An antibody Fv against Transmembrane and TPR repeat-containing protein 2

The starting design was an antibody Fv set against a largely helical site on a segment of Transmembrane and TPR repeat-containing protein 2. All structures and changes in binding described here were computed, and none was measured in a laboratory.

Target sequence: MPMLLLAIFVARLEDLKAFSPYPAALMNLGAILHLNGRLQKAEANYLRALQLKPDDIITQSNLRKLWNIMEKQGLKTSKT

Starting design: VH: QVQLTESGPGLVAPSQSLSITCTVSGFSRPSLGDHWVRQPPGKGLEWLVVIWDDDDKNYNSALKSRLSISKDNSKSQVFLKMNSLQTDDTAMYYCAREYYMDYWGQGTTLTVSS VL: DIELTQSPATLSVTPGDSVSLSCRASQSVHFAVHWYQQKSHESPRLLIKYASSLESGIPSRFSGSGSGTDFTLSINSVETEDFGMYFCQQTRSTPWTFGGGTKLEIK

The two are predicted to dock like this:
């Protein structure tokens, strides 16, 4: 009984890790930085998220909108 | 299977306008972005313009005054118009789809000649 | 406009050789570089996205690396179907420029 419950709990933790929050965490941090006007730092986080998950539609859309704002403000590409 | 097919006039005189249509089949979701890219004979690729899913657009700034892009989602078509054609506009014209162009048409040749 | 300089312009190799193709940006584009293959009389085909992410269905002998201004496409043990043109593209800043290309040809 207790060992079966522990095994189920561990399997659920492994499932959460298998869906890695790291690209989502980078995208979410980028969005927070974006809303707070930290545009170049937001860009860096979105780009790292896309390098890990290149097909993330939400991150791609957020980055495009960020780049349009940066172009209107005359902001350069962030440093590597 | 996704297929993009360009259709256009083939031969056009200088100073006239180009209209090219990209027809898309087999794509089961809304497009995130649709691009036009050209390639002069024996030369490299030149990005022209994109239309996004929210109808926002980005242009190659050197050509912006001569370009327009539109789409008709009900027909799965994307349209390129280019004015004031010159002989150096002679190229293969491609449509491509998404953020990093993972879908390309076969291309259609435009020749601008007097 | 961000210029992308590809070198060499031509690579002549024998099948089985390993090669590296260079793409250099005139200013930082972070990871926003993609690589395409174009065989004679064909449309371009996406190989690598965001500098290092292999596109689905592309053989694992292709790999990409780099960030900022310097990017490399590597082909480990070139096969006969790999001969053709290779282009890099940046998507950080409009216009979304392509490099001038590297021709991979049989020696």
């Amino acid at each position: 009984m207790p060992m079966l419950l522990l095994a189920i709990f561990v399997a659920r933790l492994e499932d959460l890790k298998a869906f890695s929050p790291y690209p989502a965490a980078l995208m979410n941090l980028g969005a927070i930085l974006h809303l707070n006007g930290r545009l170049q730092k937001a860009e860096a986080n979105y780009l790292r998220a896309l390098q890990l998950k290149p097909d993330d539609i939400i991150t791609q859309s957020n980055l495009r909108k960020l780049w349009n704002i940066m172009e209107k403000q005359g902001l350069k590409t962030s440093k590597t | 299977q996704v297929q993009l097919t360009e259709s256009g006039p083939g031969l056009v005189a200088p100073s006239q306008s180009l209209s090219i249509t990209c027809t898309v089949s087999g794509f089961s979701r809304p497009s995130l972005g649709d691009h036009w890219v050209r390639q002069p004979p024996g030369k490299g690729l030149e990005w022209l313009v994109v239309i996004w899913d929210d109808d926002d657009k980005n242009y190659n700034s050197a050509l912006k005054s001569r370009l327009s892009i539109s789409k008709d989602n009900s027909k799965s078509q994307v349209f390129l118009k280019m004015n004031s054609l010159q002989t150096d506009d002679t190229a293969m014209y491609y449509c491509a789809r998404e953020y990093y162009m993972d879908y390309w048409g076969q291309g259609t040749t435009l020749t601008v000649s007097s | 406009d961000i210029e992308l300089t590809q070198s060499p312009a031509t690579l002549s190799v024998t099948p089985g050789d390993s090669v590296s193709l260079s793409c250099r940006a005139s200013q930082s584009v972070h990871f926003a570089v993609h690589w395409y293959q174009q065989k004679s009389h064909e449309s371009p085909r996406l190989l690598i996205k965001y500098a290092s992410s292999l596109e689905s269905g592309i053989p694992s002998r292709f790999s990409g690396s780099g960030s900022g201004t310097d990017f490399t496409l590597s082909i480990n043990s070139v096969e006969t179907e790999d001969f053709g043109m290779y282009f890099c593209q940046q998507t950080r800043s409009t216009p979304w420029t392509f490099g001038g290309g590297t021709k991979l040809e049989i020696k």

Heavy- and light-chain residues carry the prefixes H: and L:, and target residues carry none. Numbering runs sequentially along each chain, without an antibody scheme.

The heavy chain surrounded Arg64, with salt bridges from H:Asp53, H:Asp54 and H:Asp56 and packing from H:Trp52 and H:Tyr99. In the light chain, L:Phe31 lay against Leu47, Arg48 and Gln51, and L:Tyr50 against Leu50 and Pro54. L:Arg92 paired with Glu43, rested on Trp67 and hydrogen-bonded to Thr77. Each step introduced mutations into the parent sequence, meaning the best design up to that point.

Step 1. Upon introducing methionine in place of H:Leu32, arginine in place of L:Ser28 and leucine in place of L:Ser53, the complex was predicted to form about as readily. Methionine still met Ile57. Arginine and leucine lay against Thr77 and Pro54, respectively, but the hydrogen bonds at both positions disappeared, as did that from H:Tyr99 to Arg64. These bonds seemed dispensable, and the parent sequence was kept.

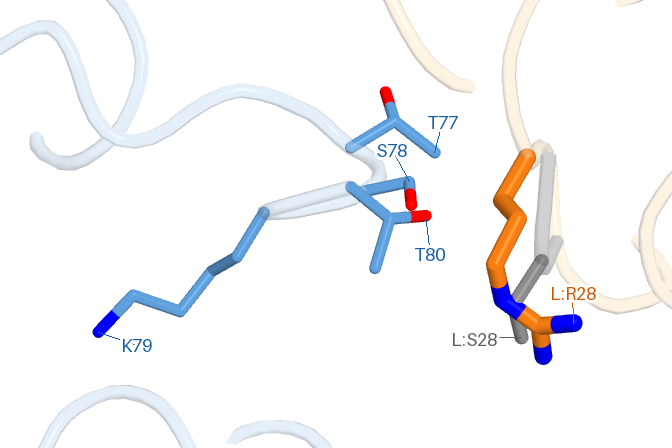
Arginine in place of L:Ser28 near Thr77 and Ser78, with the old side chain gray, the new one orange and target residues blue. Throughout, dashed lines are the polar contacts of just the one model drawn; the text follows the consensus of the predictions, so the two can differ.

Step 2. With histidine in place of L:Arg92 and isoleucine in place of L:Thr94, predicted binding was reduced, and both were discarded. No reliable arrangement of the complex emerged. The shorter, mostly neutral histidine probably could not reproduce the salt bridge to Glu43, and isoleucine lacked the hydroxyl of the threonine that had bonded to Glu71.

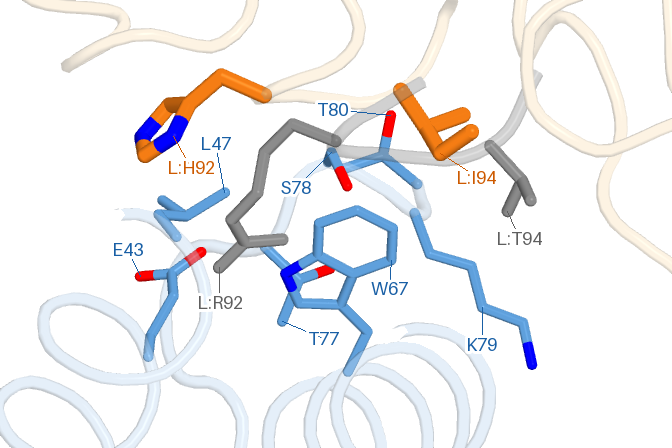
Histidine in place of L:Arg92 and isoleucine in place of L:Thr94, with Glu43, Trp67 and Thr77.

Step 3. The variant with phenylalanine in place of both H:Leu32 and H:Tyr100 was modelled as no different in binding, and was not retained. H:Phe32 kept the contact with Ile57. H:Phe100, lacking a hydroxyl, gave up the bond to the Pro54 backbone and lay against Gln60 instead, suggesting that this tyrosine was not an anchor.

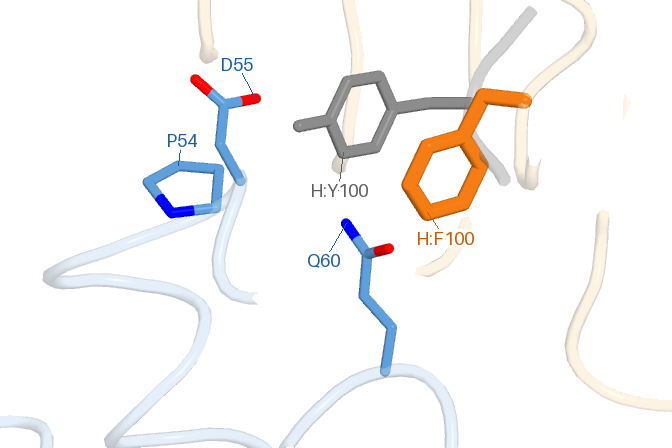
Phenylalanine in place of H:Tyr100, with Pro54, Asp55 and Gln60.

Step 4. Upon placing lysine at H:Asp56 and threonine at L:Ser93, the complex was expected to form about as readily, so the parent sequence stood. The charge reversal removed a salt bridge to Arg64, while position 93 stayed marginal. The remaining aspartates may have sufficed, or new backbone hydrogen bonds from L:Tyr50 to Gln51 and L:Arg92 to Lys76 may have compensated.

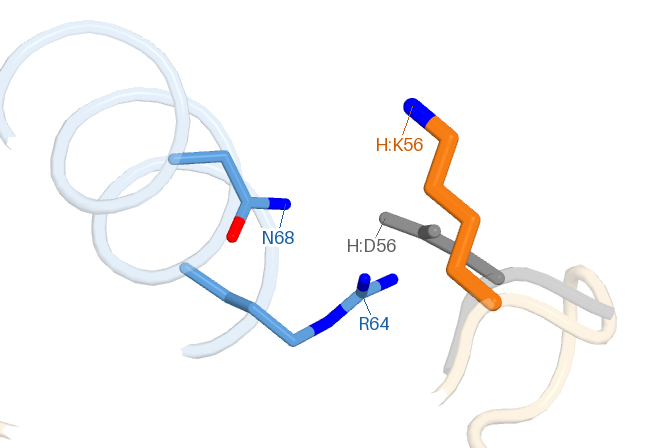
Lysine in place of H:Asp56, with Arg64 and Asn68.

Step 5. With phenylalanine in place of H:Tyr99 and alanine in place of H:Tyr100, predicted binding was enhanced, and this became the parent sequence. In CDR-H3, H:Phe99 lost the hydrogen bond to Arg64 but extended its packing from Gln60 and Arg64 to Trp67. H:Ala100 left Pro54 and only grazed Gln60, which H:Leu32 now reached. A nonpolar ring beside a smaller neighbour may have seated the loop better, although the mutations were not tested separately.

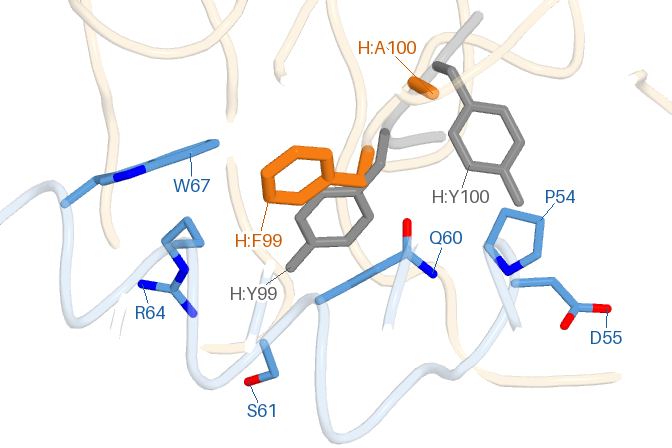
Phenylalanine in place of H:Tyr99 and alanine in place of H:Tyr100, with Pro54, Gln60, Arg64 and Trp67.

Step 6. The variant with arginine in place of H:Asn58, isoleucine in place of L:Val29 and threonine in place of L:Tyr50 was modelled as a much weaker binder and dropped. Its position on the target was uncertain. The tyrosine had spanned Leu47, Leu50, Gln51 and Pro54 and bonded to Gln60, a reach that threonine could hardly match. Arginine also replaced a hydrogen-bonding partner of Asn68 and may have repelled Arg64.

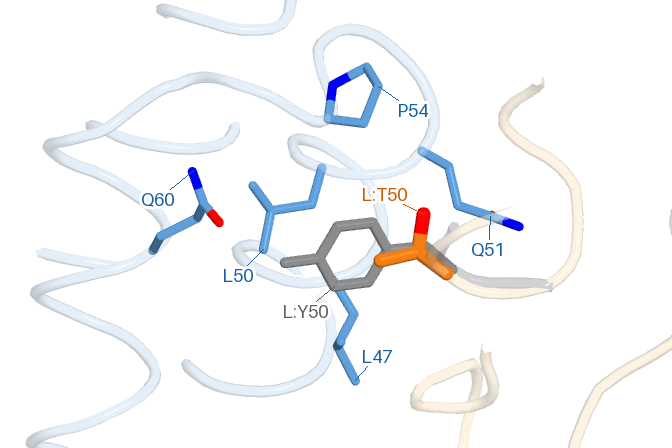
Threonine in place of L:Tyr50, overlaid on the parent's pose, with Leu47, Leu50, Gln51, Pro54 and Gln60.

Step 7. Upon introducing aspartate in place of L:Tyr50 and asparagine in place of L:Ser53, the complex was predicted to form far less readily, and neither was kept. No dependable pose was found. Both CDR-L2 positions had rested on Pro54, and a small charged group plausibly made a poor cover for that ring and the nearby leucines.

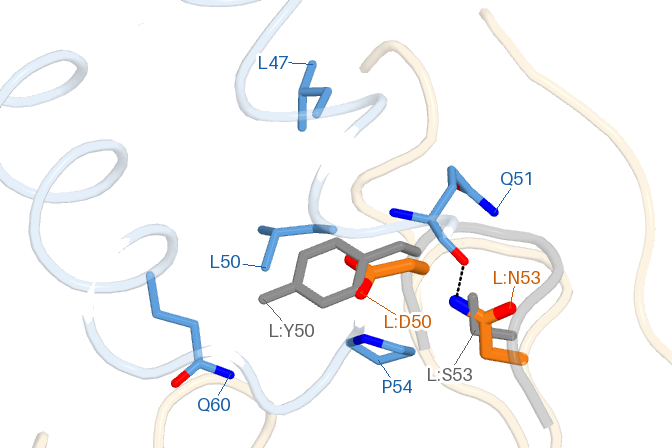
Aspartate in place of L:Tyr50 and asparagine in place of L:Ser53, with Leu50, Gln51 and Pro54.

Step 8. With glutamate in place of H:Asp53, threonine in place of L:Ala51 and lysine in place of L:Arg92, computed binding was reduced, and the parent sequence remained. The new contacts could not be established. Charges were conserved, so shape may have mattered: glutamate lengthened a partner of Arg64, and lysine lacked the flat guanidinium group suited to meeting Glu43 beside Trp67.

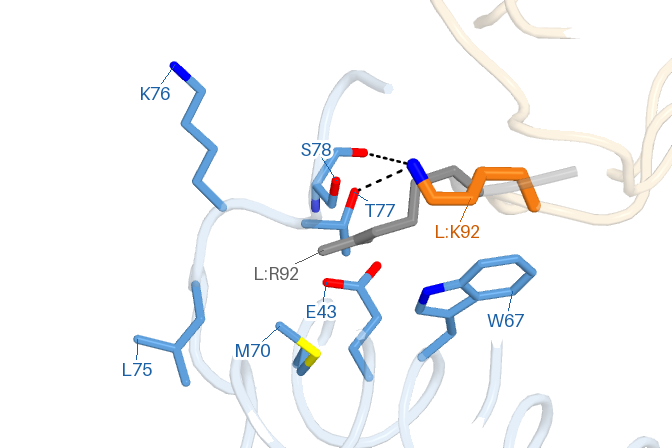
Lysine in place of L:Arg92, with Glu43, Trp67 and Thr77.

Step 9. The variant with tyrosine in place of H:Asp54, valine in place of L:Ser28 and methionine in place of L:Tyr50 was modelled as a weaker binder, without a trustworthy pose, and was set aside. It removed both a carboxylate from Arg64 and the ring over Leu50 and Pro54. Hydrophobicity alone may not have been enough at position 50, but the effects could not be separated.

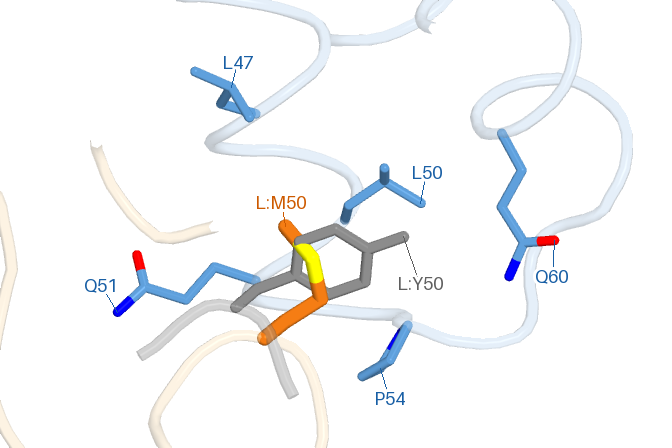
Methionine in place of L:Tyr50, with Leu47, Leu50, Gln51 and Pro54.

Step 10. Upon introducing glutamine in place of H:Trp52 and phenylalanine in place of H:Asp54, the complex was predicted to form less readily, and both were rejected. Glutamine merely brushed Arg64 and Asn68, and phenylalanine found no lasting partner. The unchanged H:Asp53 and H:Asp56 also lost their salt bridges, although L:Trp96 now touched Arg64. The CDR-H2 residues thus appeared to hold the arginine cooperatively.

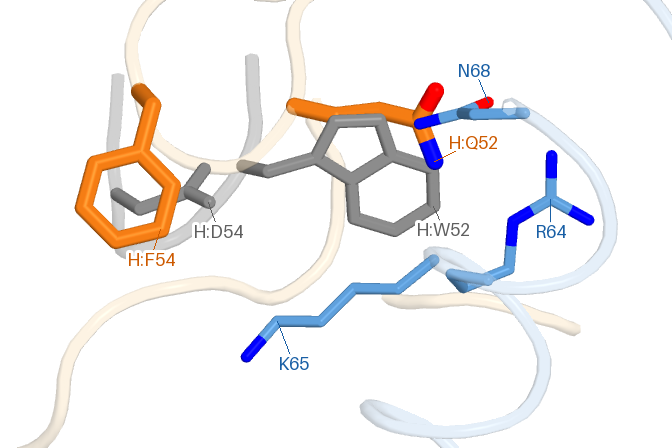
Glutamine in place of H:Trp52 and phenylalanine in place of H:Asp54, with Arg64 and Asn68.

Step 11. With asparagine in place of L:Phe31 and glutamate in place of L:Arg92, predicted binding was sharply reduced, and the parent sequence was kept. The model could not place the variant with confidence. Glutamate would have faced the like charge of Glu43, and asparagine offered Leu47 little nonpolar surface; either could have been costly.

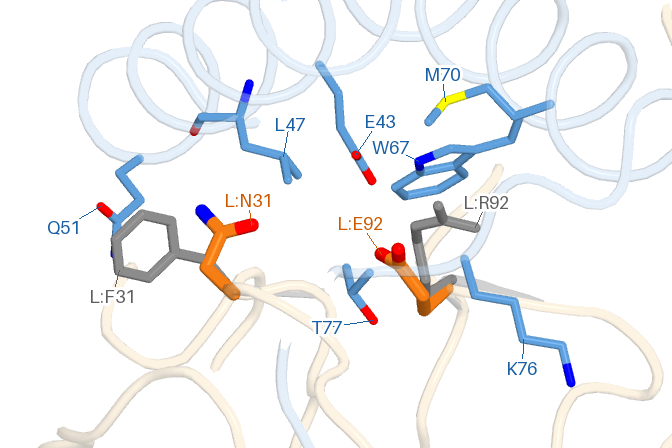
Glutamate in place of L:Arg92 and asparagine in place of L:Phe31, overlaid on the parent's pose, with Glu43, Leu47, Gln51 and Trp67.

Step 12. The variant with aspartate in place of both H:Glu98 and H:Phe99 was modelled as a weaker binder and not pursued. Its pose was unresolved. H:Glu98 had scarcely reached Ile57, so loss of the ring against Gln60, Arg64 and Trp67 was the likelier cause. Extra negative charge near Arg64 apparently could not replace that packing.

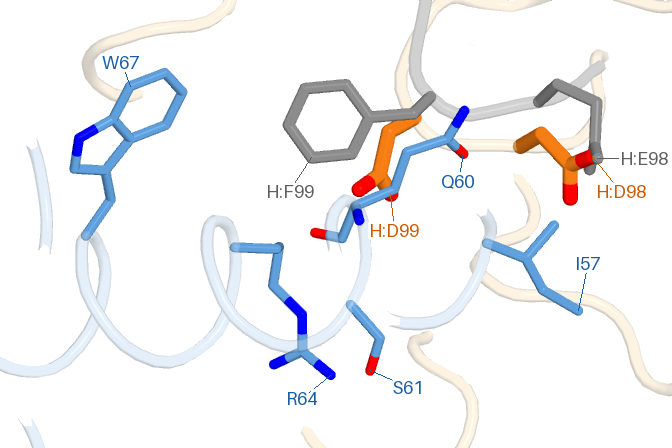
Aspartate in place of H:Glu98 and H:Phe99, with Ile57, Gln60, Arg64 and Trp67.

Step 13. Upon introducing leucine in place of L:Ser53 and lysine in place of L:Arg92, the complex was expected to form far less readily, and the pair was abandoned. No credible pose resulted. This leucine had been tolerated in step 1, whereas the lysine had accompanied the decline in step 8. Suspicion therefore fell on losing arginine from between Glu43 and Trp67.

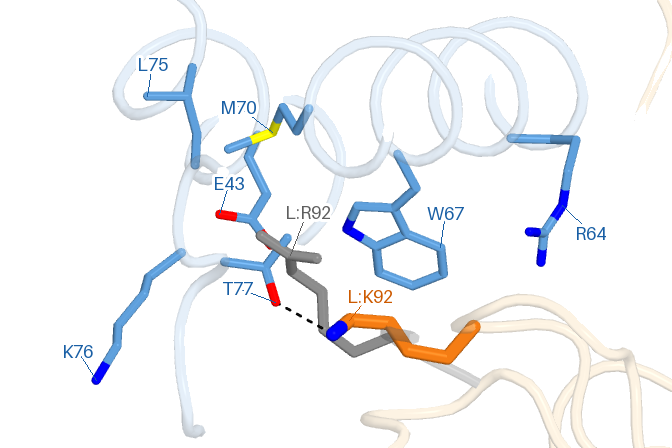
Lysine in place of L:Arg92, with Glu43, Trp67, Leu75 and Thr77.

Step 14. With valine in place of L:Ser53 and isoleucine in place of L:Thr91, predicted binding was enhanced, giving a new parent sequence. Valine exchanged the hydrogen bond to the Gln51 backbone for packing against that residue, while still meeting Pro54. Isoleucine settled onto Trp67, which threonine had only skimmed. Since leucine at position 53 had brought no evident gain, any benefit may have come from valine's compact shape, from isoleucine, or from both.

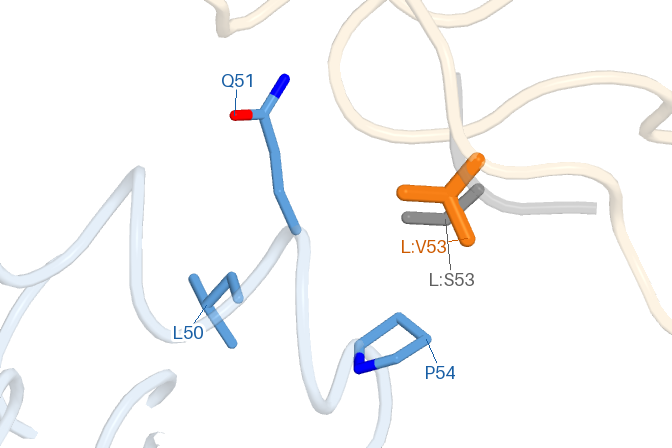
Valine in place of L:Ser53, with Leu50, Gln51 and Pro54.

Step 15. The variant with leucine in place of L:His30 and threonine in place of L:Ser52 was modelled as a comparable binder and not adopted. Leucine added Glu43 to the histidine's contacts with Ala44, Leu47 and Thr77, and threonine preserved the hydrogen bond to Gln51. Contacts from L:Ser28 and L:Arg92 to Thr77 were lost, perhaps offsetting any gain.

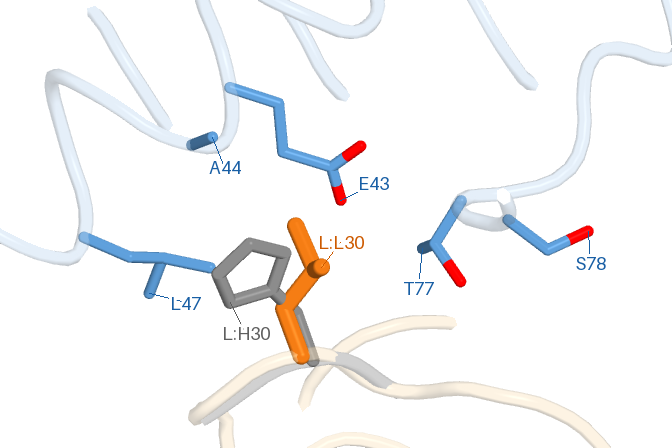
Leucine in place of L:His30, with Glu43, Ala44, Leu47 and Thr77.

Step 16. Upon introducing glutamate in place of H:Asp56 and arginine in place of L:His30, the complex was predicted to form about as readily, leaving the parent sequence unchanged. Glutamate kept the Arg64 salt bridge and bonded to Asn68, while arginine paired with Glu43 and reached the Gln40 backbone. The contacts did not explain why these additions brought no advantage.

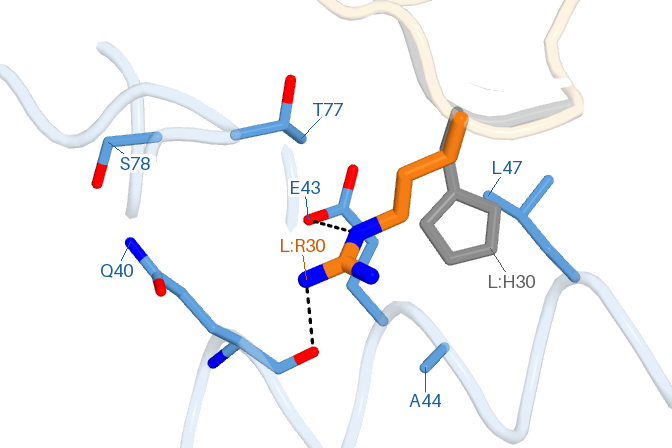
Arginine in place of L:His30, with Gln40, Glu43, Leu47 and Thr77.

Step 17. With isoleucine in place of H:Leu32, leucine in place of L:Phe31 and arginine in place of L:Trp96, predicted binding was enhanced, and all were carried forward. L:Leu31 added Arg48 to the contacts with Leu47 and Gln51, perhaps fitting the helix more closely. H:Ile32 kept Ile57 but lost Gln60, and neither residue at position 96 engaged the target steadily. These modest shifts only partly explained the gain.

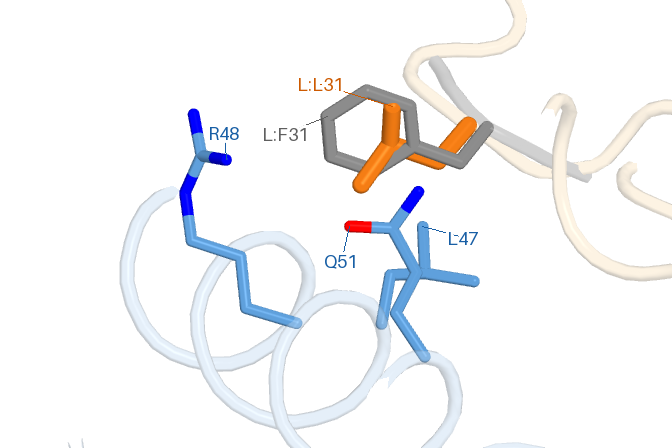
Leucine in place of L:Phe31, with Leu47, Arg48 and Gln51.

The best design overall combined the mutations of steps 5, 14 and 17. It was predicted to bind far better than the starting design, with a confidently modelled interface.

Final design: VH: QVQLTESGPGLVAPSQSLSITCTVSGFSRPSIGDHWVRQPPGKGLEWLVVIWDDDDKNYNSALKSRLSISKDNSKSQVFLKMNSLQTDDTAMYYCAREFAMDYWGQGTTLTVSS VL: DIELTQSPATLSVTPGDSVSLSCRASQSVHLAVHWYQQKSHESPRLLIKYASVLESGIPSRFSGSGSGTDFTLSINSVETEDFGMYFCQQIRSTPRTFGGGTKLEIK

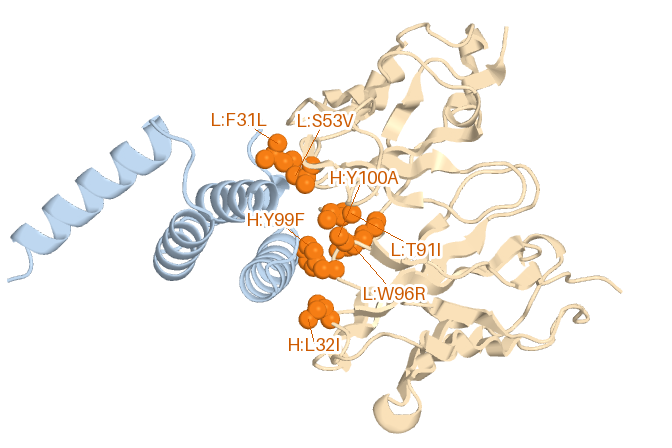
The whole final complex, with the target pale blue, the binder pale orange and side chains that differ from the start as orange spheres.

Overall, the predictions favored polar anchors joined by close nonpolar packing. Arg64 was best served by H:Trp52 with the aspartates at H:53 and H:54. Arginine at L:92 bridged Glu43 and Glu71 in the final model while resting on Trp67, and tyrosine at L:50 covered Leu50 and Pro54. Phenylalanine at H:99 and isoleucine at L:91 suited the surface around Trp67, with a small residue at H:100. Leucine at L:31 and valine at L:53 suited the stretch from Leu47 to Pro54. H:32 accepted several hydrophobic side chains, and H:56 and L:30 tolerated changes of charge.

The predictions disfavored replacing L:Arg92, even with lysine, removing the ring of L:Tyr50, dismantling the cluster around Arg64, and placing small polar or acidic residues at L:31 or H:99. Because mutations always came in groups, each of these preferences remained an inference.